Student: An aspartate flanked by a leucine and a lysine stands out in this site on our target, a 4Fe-4S ferredoxin from Bacillales. The target sequence is: MSNLSTKLVPQRAEASIIIDRDKCIGCNICVQVCPMGILALDKDKKAYMKYDECWYCTPCQTDCPVDAVTVNLPYLVR

The starting antibody Fv, numbered sequentially along each chain, is: VH: EVKLEESGGGLVQPGGSMKLSCAASGFIFSNDYMDWVRQSPEKGLEWVAEIDLESRGAATNYAESVKGRFTISRDDSRSVVYLQMNNLKPEDTGIYYCTGDYYDYWGQGTTLTVSS VL: DIVLTQSPASLAVSLGQRATISCRASESLLLYGVEFMNWFQQKAGQPPKFLIYAGSRLKSGVPARFSGSGSGTDFSLIIHPVEEDDTAVYFCQQNLKSPDTFGGGTKLEIK

This is the structural model for those sequences.
Amino acid sequence: MSNLSTKLVPQRAEASIIIDRDKCIGCNICVQVCPMGILALDKDKKAYMKYDECWYCTPCQTDCPVDAVTVNLPYLVR
Amino acid sequence: EVKLEESGGGLVQPGGSMKLSCAASGFIFSNDYMDWVRQSPEKGLEWVAEIDLESRGAATNYAESVKGRFTISRDDSRSVVYLQMNNLKPEDTGIYYCTGDYYDYWGQGTTLTVSS
Amino acid sequence: DIVLTQSPASLAVSLGQRATISCRASESLLLYGVEFMNWFQQKAGQPPKFLIYAGSRLKSGVPARFSGSGSGTDFSLIIHPVEEDDTAVYFCQQNLKSPDTFGGGTKLEIK
């Protein structure tokens, strides 16, 4: 375990996958390549996490043509 | 297994009203953006309406041909999407599908016939 | 609205041969190297089934004998080799601009 401090936010308070809505173009690629099926498109054709059960495998990040998808690795895996 | 089941279709006269329901199961309904799509021999497949998650304000959009006449709504406690259709026209005739997860899930469809 | 024009309206193809279904868009569907073109299959009495996204990427579980190609405004769905189970109507669909629009469909029969 690396360090913990009193200034840390609650563990796992942030989403496992962060989607930059300004960059997202609605191409559906990240949704379809996710083996866990945890992403979806909303009415604005922006990707979002519909389930918080990410296994941190990163094809959604790798295949995004506009770098809108960031997999937020758990602190312990760095 | 994901299931979407539409109901409420039938025969209605022009100018009439009808309310369609779509019962959902097999997934967390409150996390899904939902749509209605209709199909007719004359116009093929036509997107009709969409509704966002209740947690994000349940915002809606409509095809121009139905705007002002149709209202999409959702009840997440019952896992149901509705389509209230008013002032119906013969061109609204078709099979109405409810869809989720950006066209990954489709119901069997319910048929609406608008005829005198 | 982006208009999608499919051709032919119907075709009959011998078992084991190649079927090619065309879709032309009224404007380019290319953005950031992605083709915003999808393909659906609809068998008699069933709702549409999502086959291909992003122009050429197969949905999970779709057989490799289905392929999508094309760029800009001209797209094709290719089925090779065709099997009996492929009897259906096929639709193209664009998701570049709202509202989503569909092609008129192409009926494939196995003769």
């Amino acid at each position: 375990m690396s360090n913990l401090s009193t200034k840390l936010v609650p563990q796992r308070a942030e989403a496992s996958i962060i989607i930059d809505r300004d960059k997202c173009i609605g191409c559906n690629i990240c949704v379809q390549v996710c083996p866990m099926g945890i992403l979806a498109l909303d009415k604005d054709k922006k990707a979002y996490m519909k389930y918080d059960e990410c296994w941190y495998c990163t094809p959604c990040q790798t295949d995004c043509p506009v770098d809108a998808v960031t997999v937020n690795l758990p602190y312990l895996v760095r | 297994e994901v299931k979407l089941e539409e109901s409420g279709g039938g025969l209605v006269q022009p100018g009439g009203s009808m309310k369609l329901s779509c019962a959902a199961s097999g997934f967390i309904f409150s996390n899904d953006y939902m749509d209605w799509v209709r199909q007719s021999p004359e116009k093929g497949l036509e997107w009709v309406a969409e509704i966002d998650l209740e947690s994000r304000g349940a915002a809606t959009n409509y095809a121009e041909s139905v705007k002002g006449r149709f209202t999409i709504s959702r009840d997440d406690s019952r896992s149901v999407v509705y389509l209230q259709m008013n002032n119906l026209k013969p061109e609204d005739t078709g099979i109405y599908y409810c869809t989720g997860d950006y066209y990954d899930y489709w119901g069997q469809g319910t048929t609406l016939t608008v005829s005198s | 609205d982006i208009v999608l024009t499919q051709s032919p309206a119907s075709l009959a193809v011998s078992l084991g041969q190649r079927a090619t279904i065309s879709c032309r868009a009224s404007e380019s569907l290319l953005l950031y190297g992605v083709e915003f073109m999808n393909w659906f299959q609809q068998k008699a009495g069933q709702p549409p089934k999502f086959l291909i996204y992003a122009g050429s990427r197969l949905k999970s579980g779709v057989p490799a004998r289905f392929s999508g190609s094309g760029s800009g405004t001209d797209f094709s769905l290719i089925i090779h080799p065709v099997e009996e189970d492929d009897t259906a109507v096929y639709f193209c669909q664009q998701n570049l601009k709202s509202p989503d629009t569909f092609g008129g469909g192409t009926k494939l029969e196995i003769k």

Tutor: That is target D42, on a strand. Every structure and binding verdict here is a prediction, untested by experiment.

Student: Heavy-chain Y33 in CDR-H1 rests against target D42 and K43, and light-chain A54 in CDR-L2 against target I29. Should I expect Y33→K with A54→V to boost binding?

Tutor: No, expect no real change. Both replacements keep those partners, while light-chain V34 and R57 lose touch with I29. The start remains our working design.

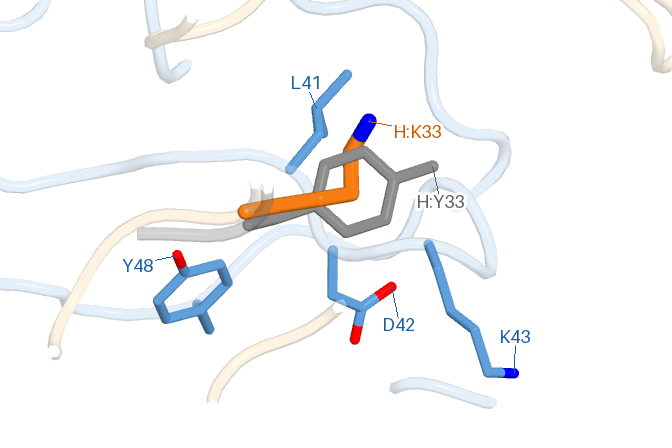
Heavy-chain Y33→K, old side chain gray and new orange, with target L41, D42, K43 and Y48 in blue. The close-ups each come from a single predicted structure, whose polar contacts are dashed; a bond that most other predictions lack is treated as absent in the text.

Student: In CDR-H1, heavy-chain I28 contacts target Y51, and heavy-chain D32 grazes target Y48 and K50. True or false: I28→F with D32→E makes a weaker binder.

Tutor: False; predicted binding barely shifts. F28 still meets Y51, and the longer E32 reaches K50 for a salt bridge, without evident benefit. Neither is kept.

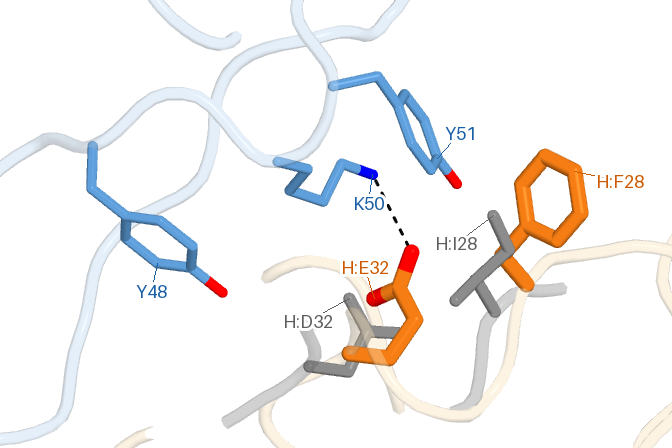
Heavy-chain I28→F and D32→E beside target Y48, K50 and Y51.

Student: Light-chain F36 in CDR-L1 covers target I25, G26 and C27. Does F36→P help or hurt, paired with heavy-chain Y33→L beside target D42 and K43?

Tutor: It hurts badly in the prediction, and we drop both. No reliable bound arrangement emerges, so there are no contacts to read. Proline removes an aromatic surface and may distort the backbone, but the leucine could share the blame.

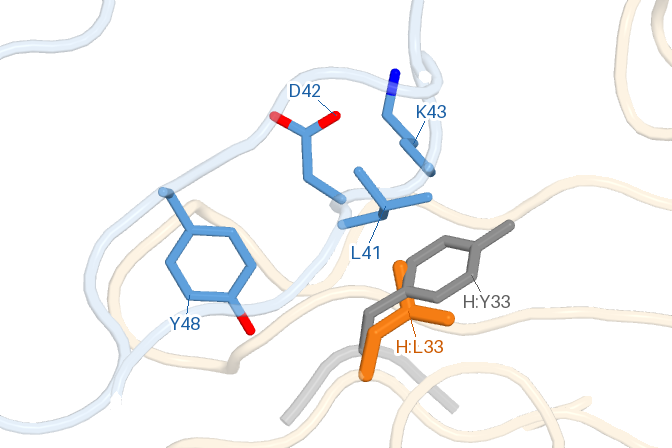
Heavy-chain Y33→L with target L41, D42, K43 and Y48.

Student: Heavy-chain D52 in CDR-H2 lies against target K43. Does D52→N cost us anything?

Tutor: Yes, some predicted binding is lost, so aspartate stays. Asparagine still touches K43 and is similar in size, which suggests that the negative charge matters beside this lysine.

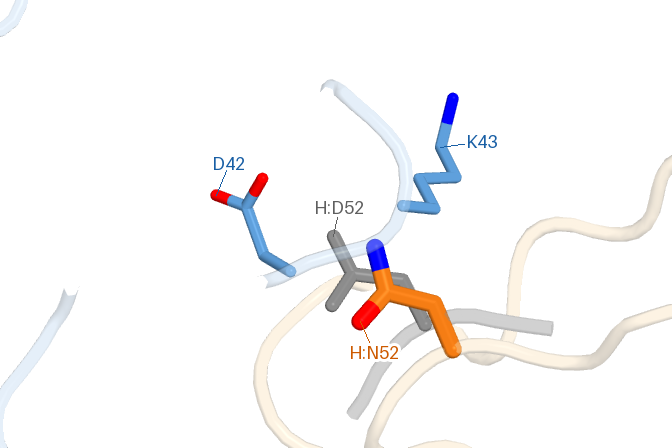
Heavy-chain D52→N near target D42 and K43.

Student: Heavy-chain F27 in CDR-H1 only brushes target Y51, as light-chain S98 in CDR-L3 does target K45. Assess whether F27→I with S98→D damages binding.

Tutor: It doesn't; modelled binding is stable. D98 forms a salt bridge with K45, while I27 has no lasting target contact. The effects may be small or may cancel, and the working design stands.

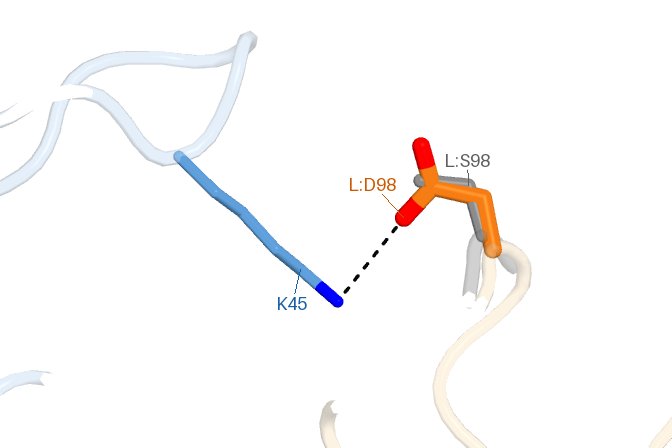
Light-chain S98→D beside target K45.

Student: Now pair light-chain S98→D, at the fringe of target K45, with heavy-chain Y33→M, replacing the ring against target D42 and K43. What's the effect on binding?

Tutor: Positive, by prediction, and both enter the working design. D98 again bridges to K45, and M33 keeps the tyrosine's partners. That bridge brought no net gain in the previous variant, so flexible methionine may fit better, though neither mutation appears alone.

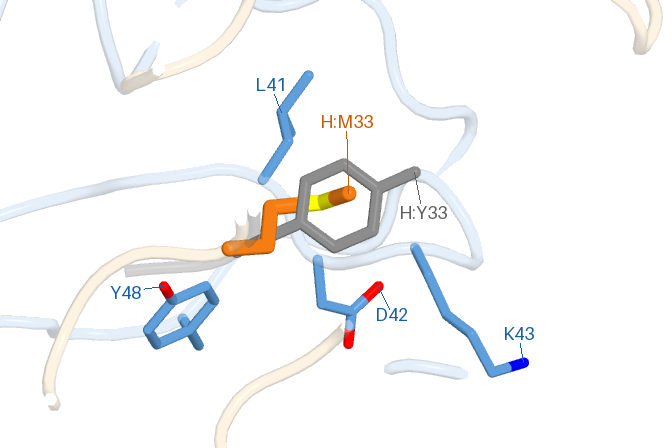
Heavy-chain Y33→M among target L41, D42, K43 and Y48.

Student: Light-chain Y53, a framework residue, leans on target I29 and Q32. Should I expect Y53→H to boost binding?

Tutor: No, expect a decline. Histidine touches the same two helix residues, but its smaller, more polar ring probably covers them less well. We keep tyrosine.

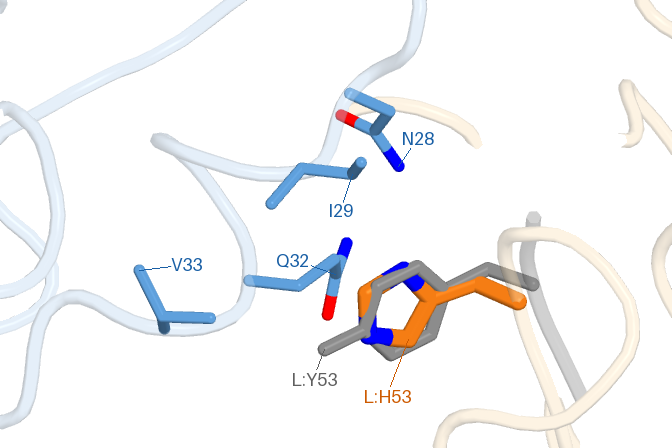
Light-chain Y53→H with target N28, I29, Q32 and V33.

Student: Light-chain Y32 in CDR-L1 contacts target I25 and V66. True or false: Y32→W, with light-chain Y53→L beside target I29 and Q32, makes a weaker binder.

Tutor: True, it is predicted to weaken, so neither stays. W32 retains its partners, but L53 trades I29 for target N28. Target Q32 also loses its hydrogen bond with light-chain K59 and gains one with the light-chain L58 backbone. Both variants lacking Y53 suffer, suggesting that tyrosine suits this helix, although the tryptophan may contribute here.

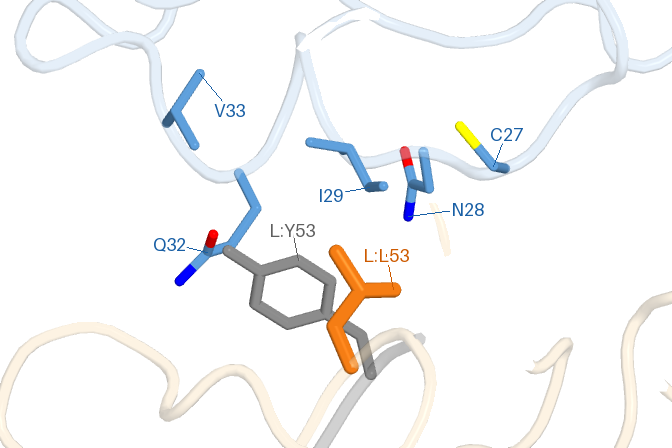
Light-chain Y53→L with target C27, N28, I29, Q32 and V33.

Student: Heavy-chain F27 skims target Y51, and heavy-chain M33 sits against target D42 and K43. What's the effect of F27→V with M33→R?

Tutor: Positive, as computed, and both are carried forward. V27 makes no steady target contact, while R33 keeps both partners and hydrogen-bonds to the D42 backbone. Heavy-chain D52 gains a hydrogen bond to the K43 backbone too. The earlier variant with lysine at 33 gained nothing, so arginine's reach and bonding geometry may matter more than charge, but valine's share is unresolved.

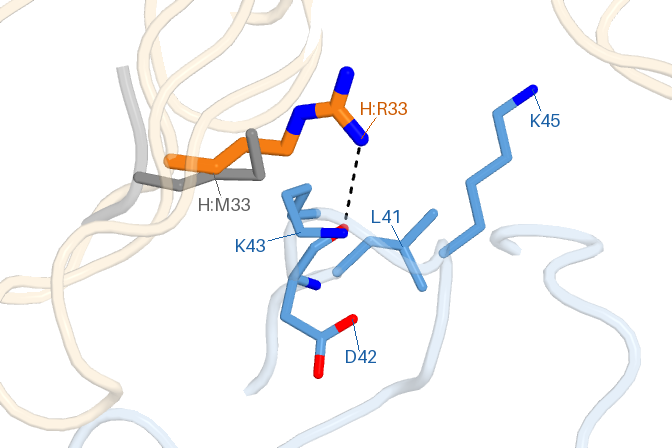
Heavy-chain M33→R beside target L41, D42, K43 and K45.

Student: Light-chain K59 in CDR-L2 lies along target Q32 and hydrogen-bonds to it. Does K59→D help or hurt?

Tutor: It hurts, with a large predicted loss, so lysine stays. Aspartate hardly reaches Q32, and across the interface heavy-chain D52 loses its bond to the target K43 backbone. A long hydrogen-bond donor here probably helps seat the whole antibody.

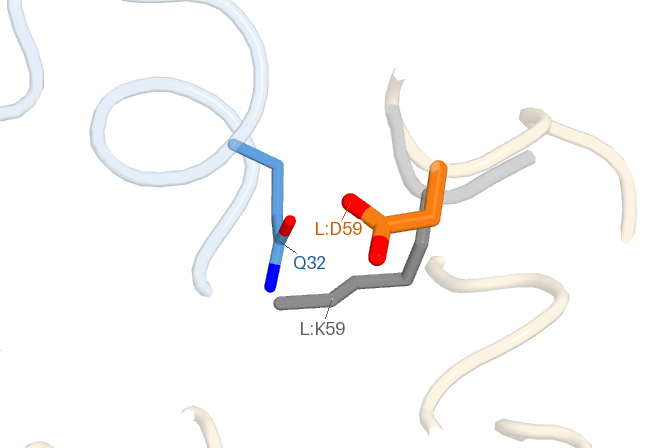
Light-chain K59→D near target Q32.

Student: Heavy-chain D52 touches target K43 and bonds to its backbone, close to the like charge of target D42. Heavy-chain Y102 in CDR-H3 contacts target L41 and K45. Does D52→E with Y102→A cost us anything?

Tutor: Yes, binding is expected to fall, and we discard both. E52 keeps the backbone bond but presses against D42, while A102 has no stable hold on the target. Losing the ring's packing is a plausible cause, though crowding two acids could also count.

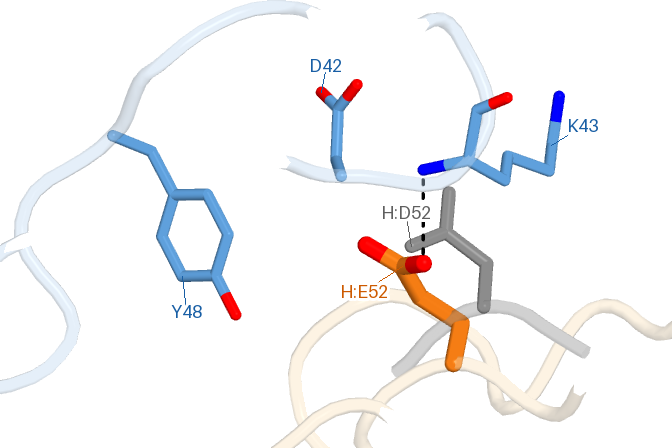
Heavy-chain D52→E with target D42, K43 and Y48.

Student: Heavy-chain R56 in CDR-H2 forms a salt bridge with target D42 and touches target Y48, but lies near target R21. Assess whether R56→H damages binding.

Tutor: It doesn't; predicted binding improves, and H56 joins the working design. It hydrogen-bonds to D42 and nestles against D42 and Y48. Being mostly neutral, histidine probably escapes repulsion from R21 while still offering the aspartate a partner.

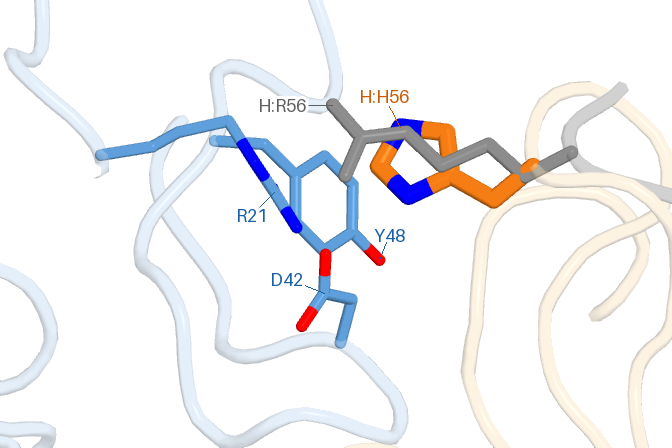
Heavy-chain R56→H among target R21, D42 and Y48.

Student: Heavy-chain R33 touches target D42 and bonds to its backbone, while light-chain V34 in CDR-L1 meets target I29 and P65. What's the effect of R33→N with V34→I?

Tutor: Negative, in the model, so neither is adopted. I34 keeps the same partners. N33 touches D42 without the backbone bond, perhaps because it is too short. New bonds from heavy-chain Y102 to the target D42 and K43 backbones apparently don't compensate, though isoleucine's bulk may also be a burden.

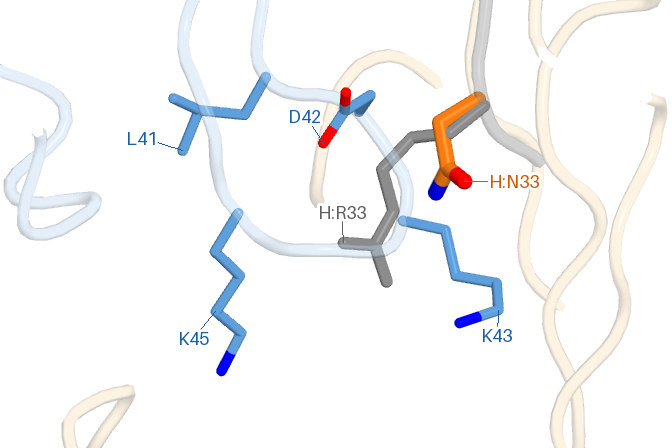
Heavy-chain R33→N near target L41, D42, K43 and K45.

Student: Heavy-chain I28 now just grazes target Y51, and light-chain D100 in CDR-L3 forms a salt bridge with target K45. Should I expect I28→D with D100→E to boost binding?

Tutor: No, expect about the same. D28 has no persistent target contact, and E100 preserves the bridge, so either acid seems to serve K45. The working design is unchanged.

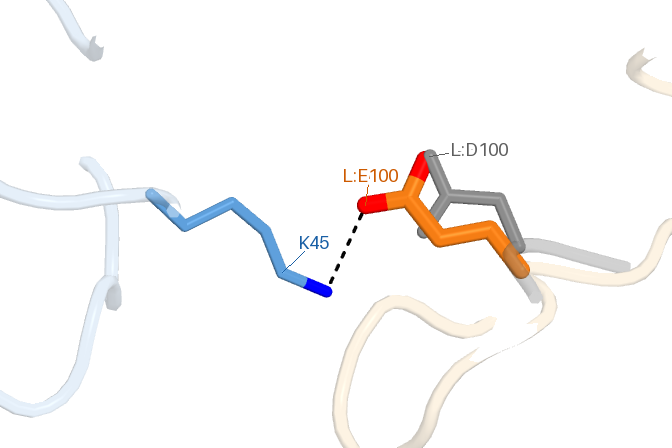
Light-chain D100→E beside target K45.

Student: In CDR-H2, heavy-chain D52 contacts target D42 and K43, and heavy-chain A59 also meets K43. True or false: D52→H with A59→W makes a weaker binder.

Tutor: True, computed binding weakens, and both are set aside. W59 still meets K43, but H52 merely brushes target L41. Heavy-chain R33 loses its hold on D42, and heavy-chain N31 its backbone hydrogen bond with target Y48. Lost charge, added bulk or both may be shifting the heavy chain.

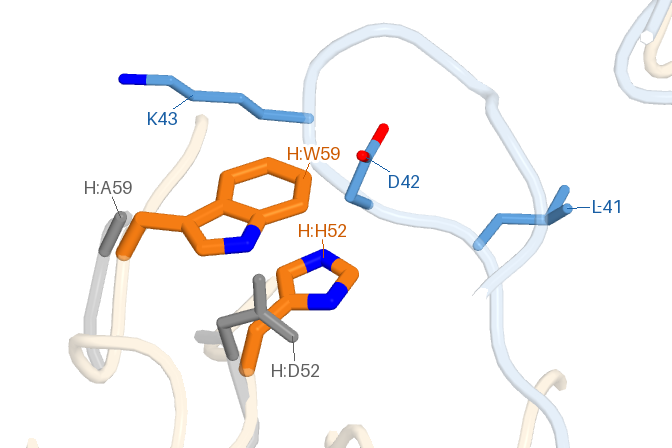
Heavy-chain D52→H and A59→W near target L41, D42 and K43, with the old binder laid onto the new pose.

Student: Heavy-chain D101 in CDR-H3 makes a salt bridge with target K50, as light-chain D100 does with target K45. Does D101→T with D100→N help or hurt?

Tutor: It hurts predicted binding, so both aspartates stay. Each bridge becomes a plain hydrogen bond, and heavy-chain D32 loses the salt bridge it has by now formed with K50. These lysines appear to prefer charged partners, though the two mutations can't be separated.

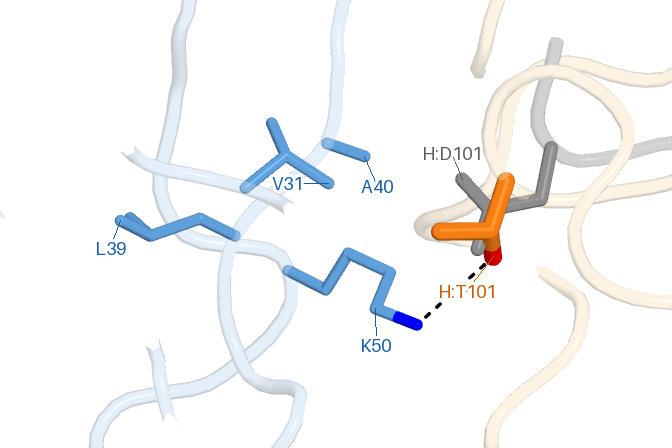
Heavy-chain D101→T with target V31, L39, A40 and K50.

Student: Which design comes out best overall?

Tutor: The one carrying heavy-chain F27→V, Y33→R (by way of methionine) and R56→H, plus light-chain S98→D. Its predicted binding is far better than the start's, with moderate confidence in the interface. Its sequence is: VH: EVKLEESGGGLVQPGGSMKLSCAASGVIFSNDRMDWVRQSPEKGLEWVAEIDLESHGAATNYAESVKGRFTISRDDSRSVVYLQMNNLKPEDTGIYYCTGDYYDYWGQGTTLTVSS VL: DIVLTQSPASLAVSLGQRATISCRASESLLLYGVEFMNWFQQKAGQPPKFLIYAGSRLKSGVPARFSGSGSGTDFSLIIHPVEEDDTAVYFCQQNLKDPDTFGGGTKLEIK

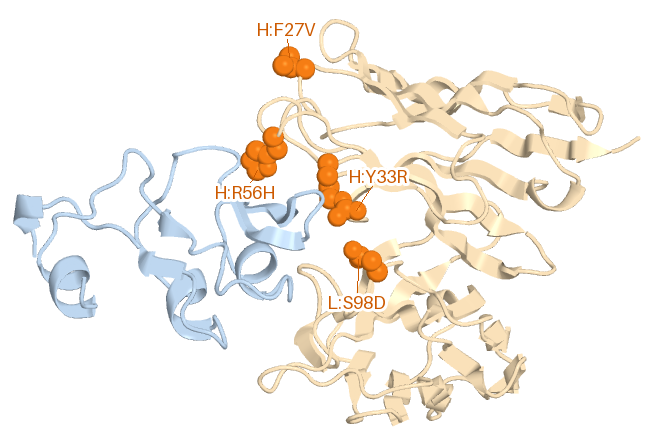
The final complex, target pale blue and binder pale orange, with side chains that differ from the start as orange spheres.

Student: So what does this target want from a binder?

Tutor: The predictions favor acids facing its lysines: heavy-chain D52 at target K43, heavy-chain D32 and D101 at target K50, and light-chain D98 and an acid at 100 beside target K45. Around target D42 they favor hydrogen bonding, with heavy-chain R33 reaching the backbone and heavy-chain H56 engaging D42 without a full positive charge near target R21.

At the target's I29 and Q32 helix, they favor the broad ring of light-chain Y53 and the long donor of light-chain K59. Aromatic packing by light-chain F36 on target I25 and C27, and by heavy-chain Y102 on target L41, also looks worth preserving, although that evidence comes from paired mutations.

They argue against neutralizing those acids, shrinking those rings or putting a short acid at light-chain 59. They also caution against trusting an extra salt bridge alone, since a variant can gain one with no rise in predicted binding.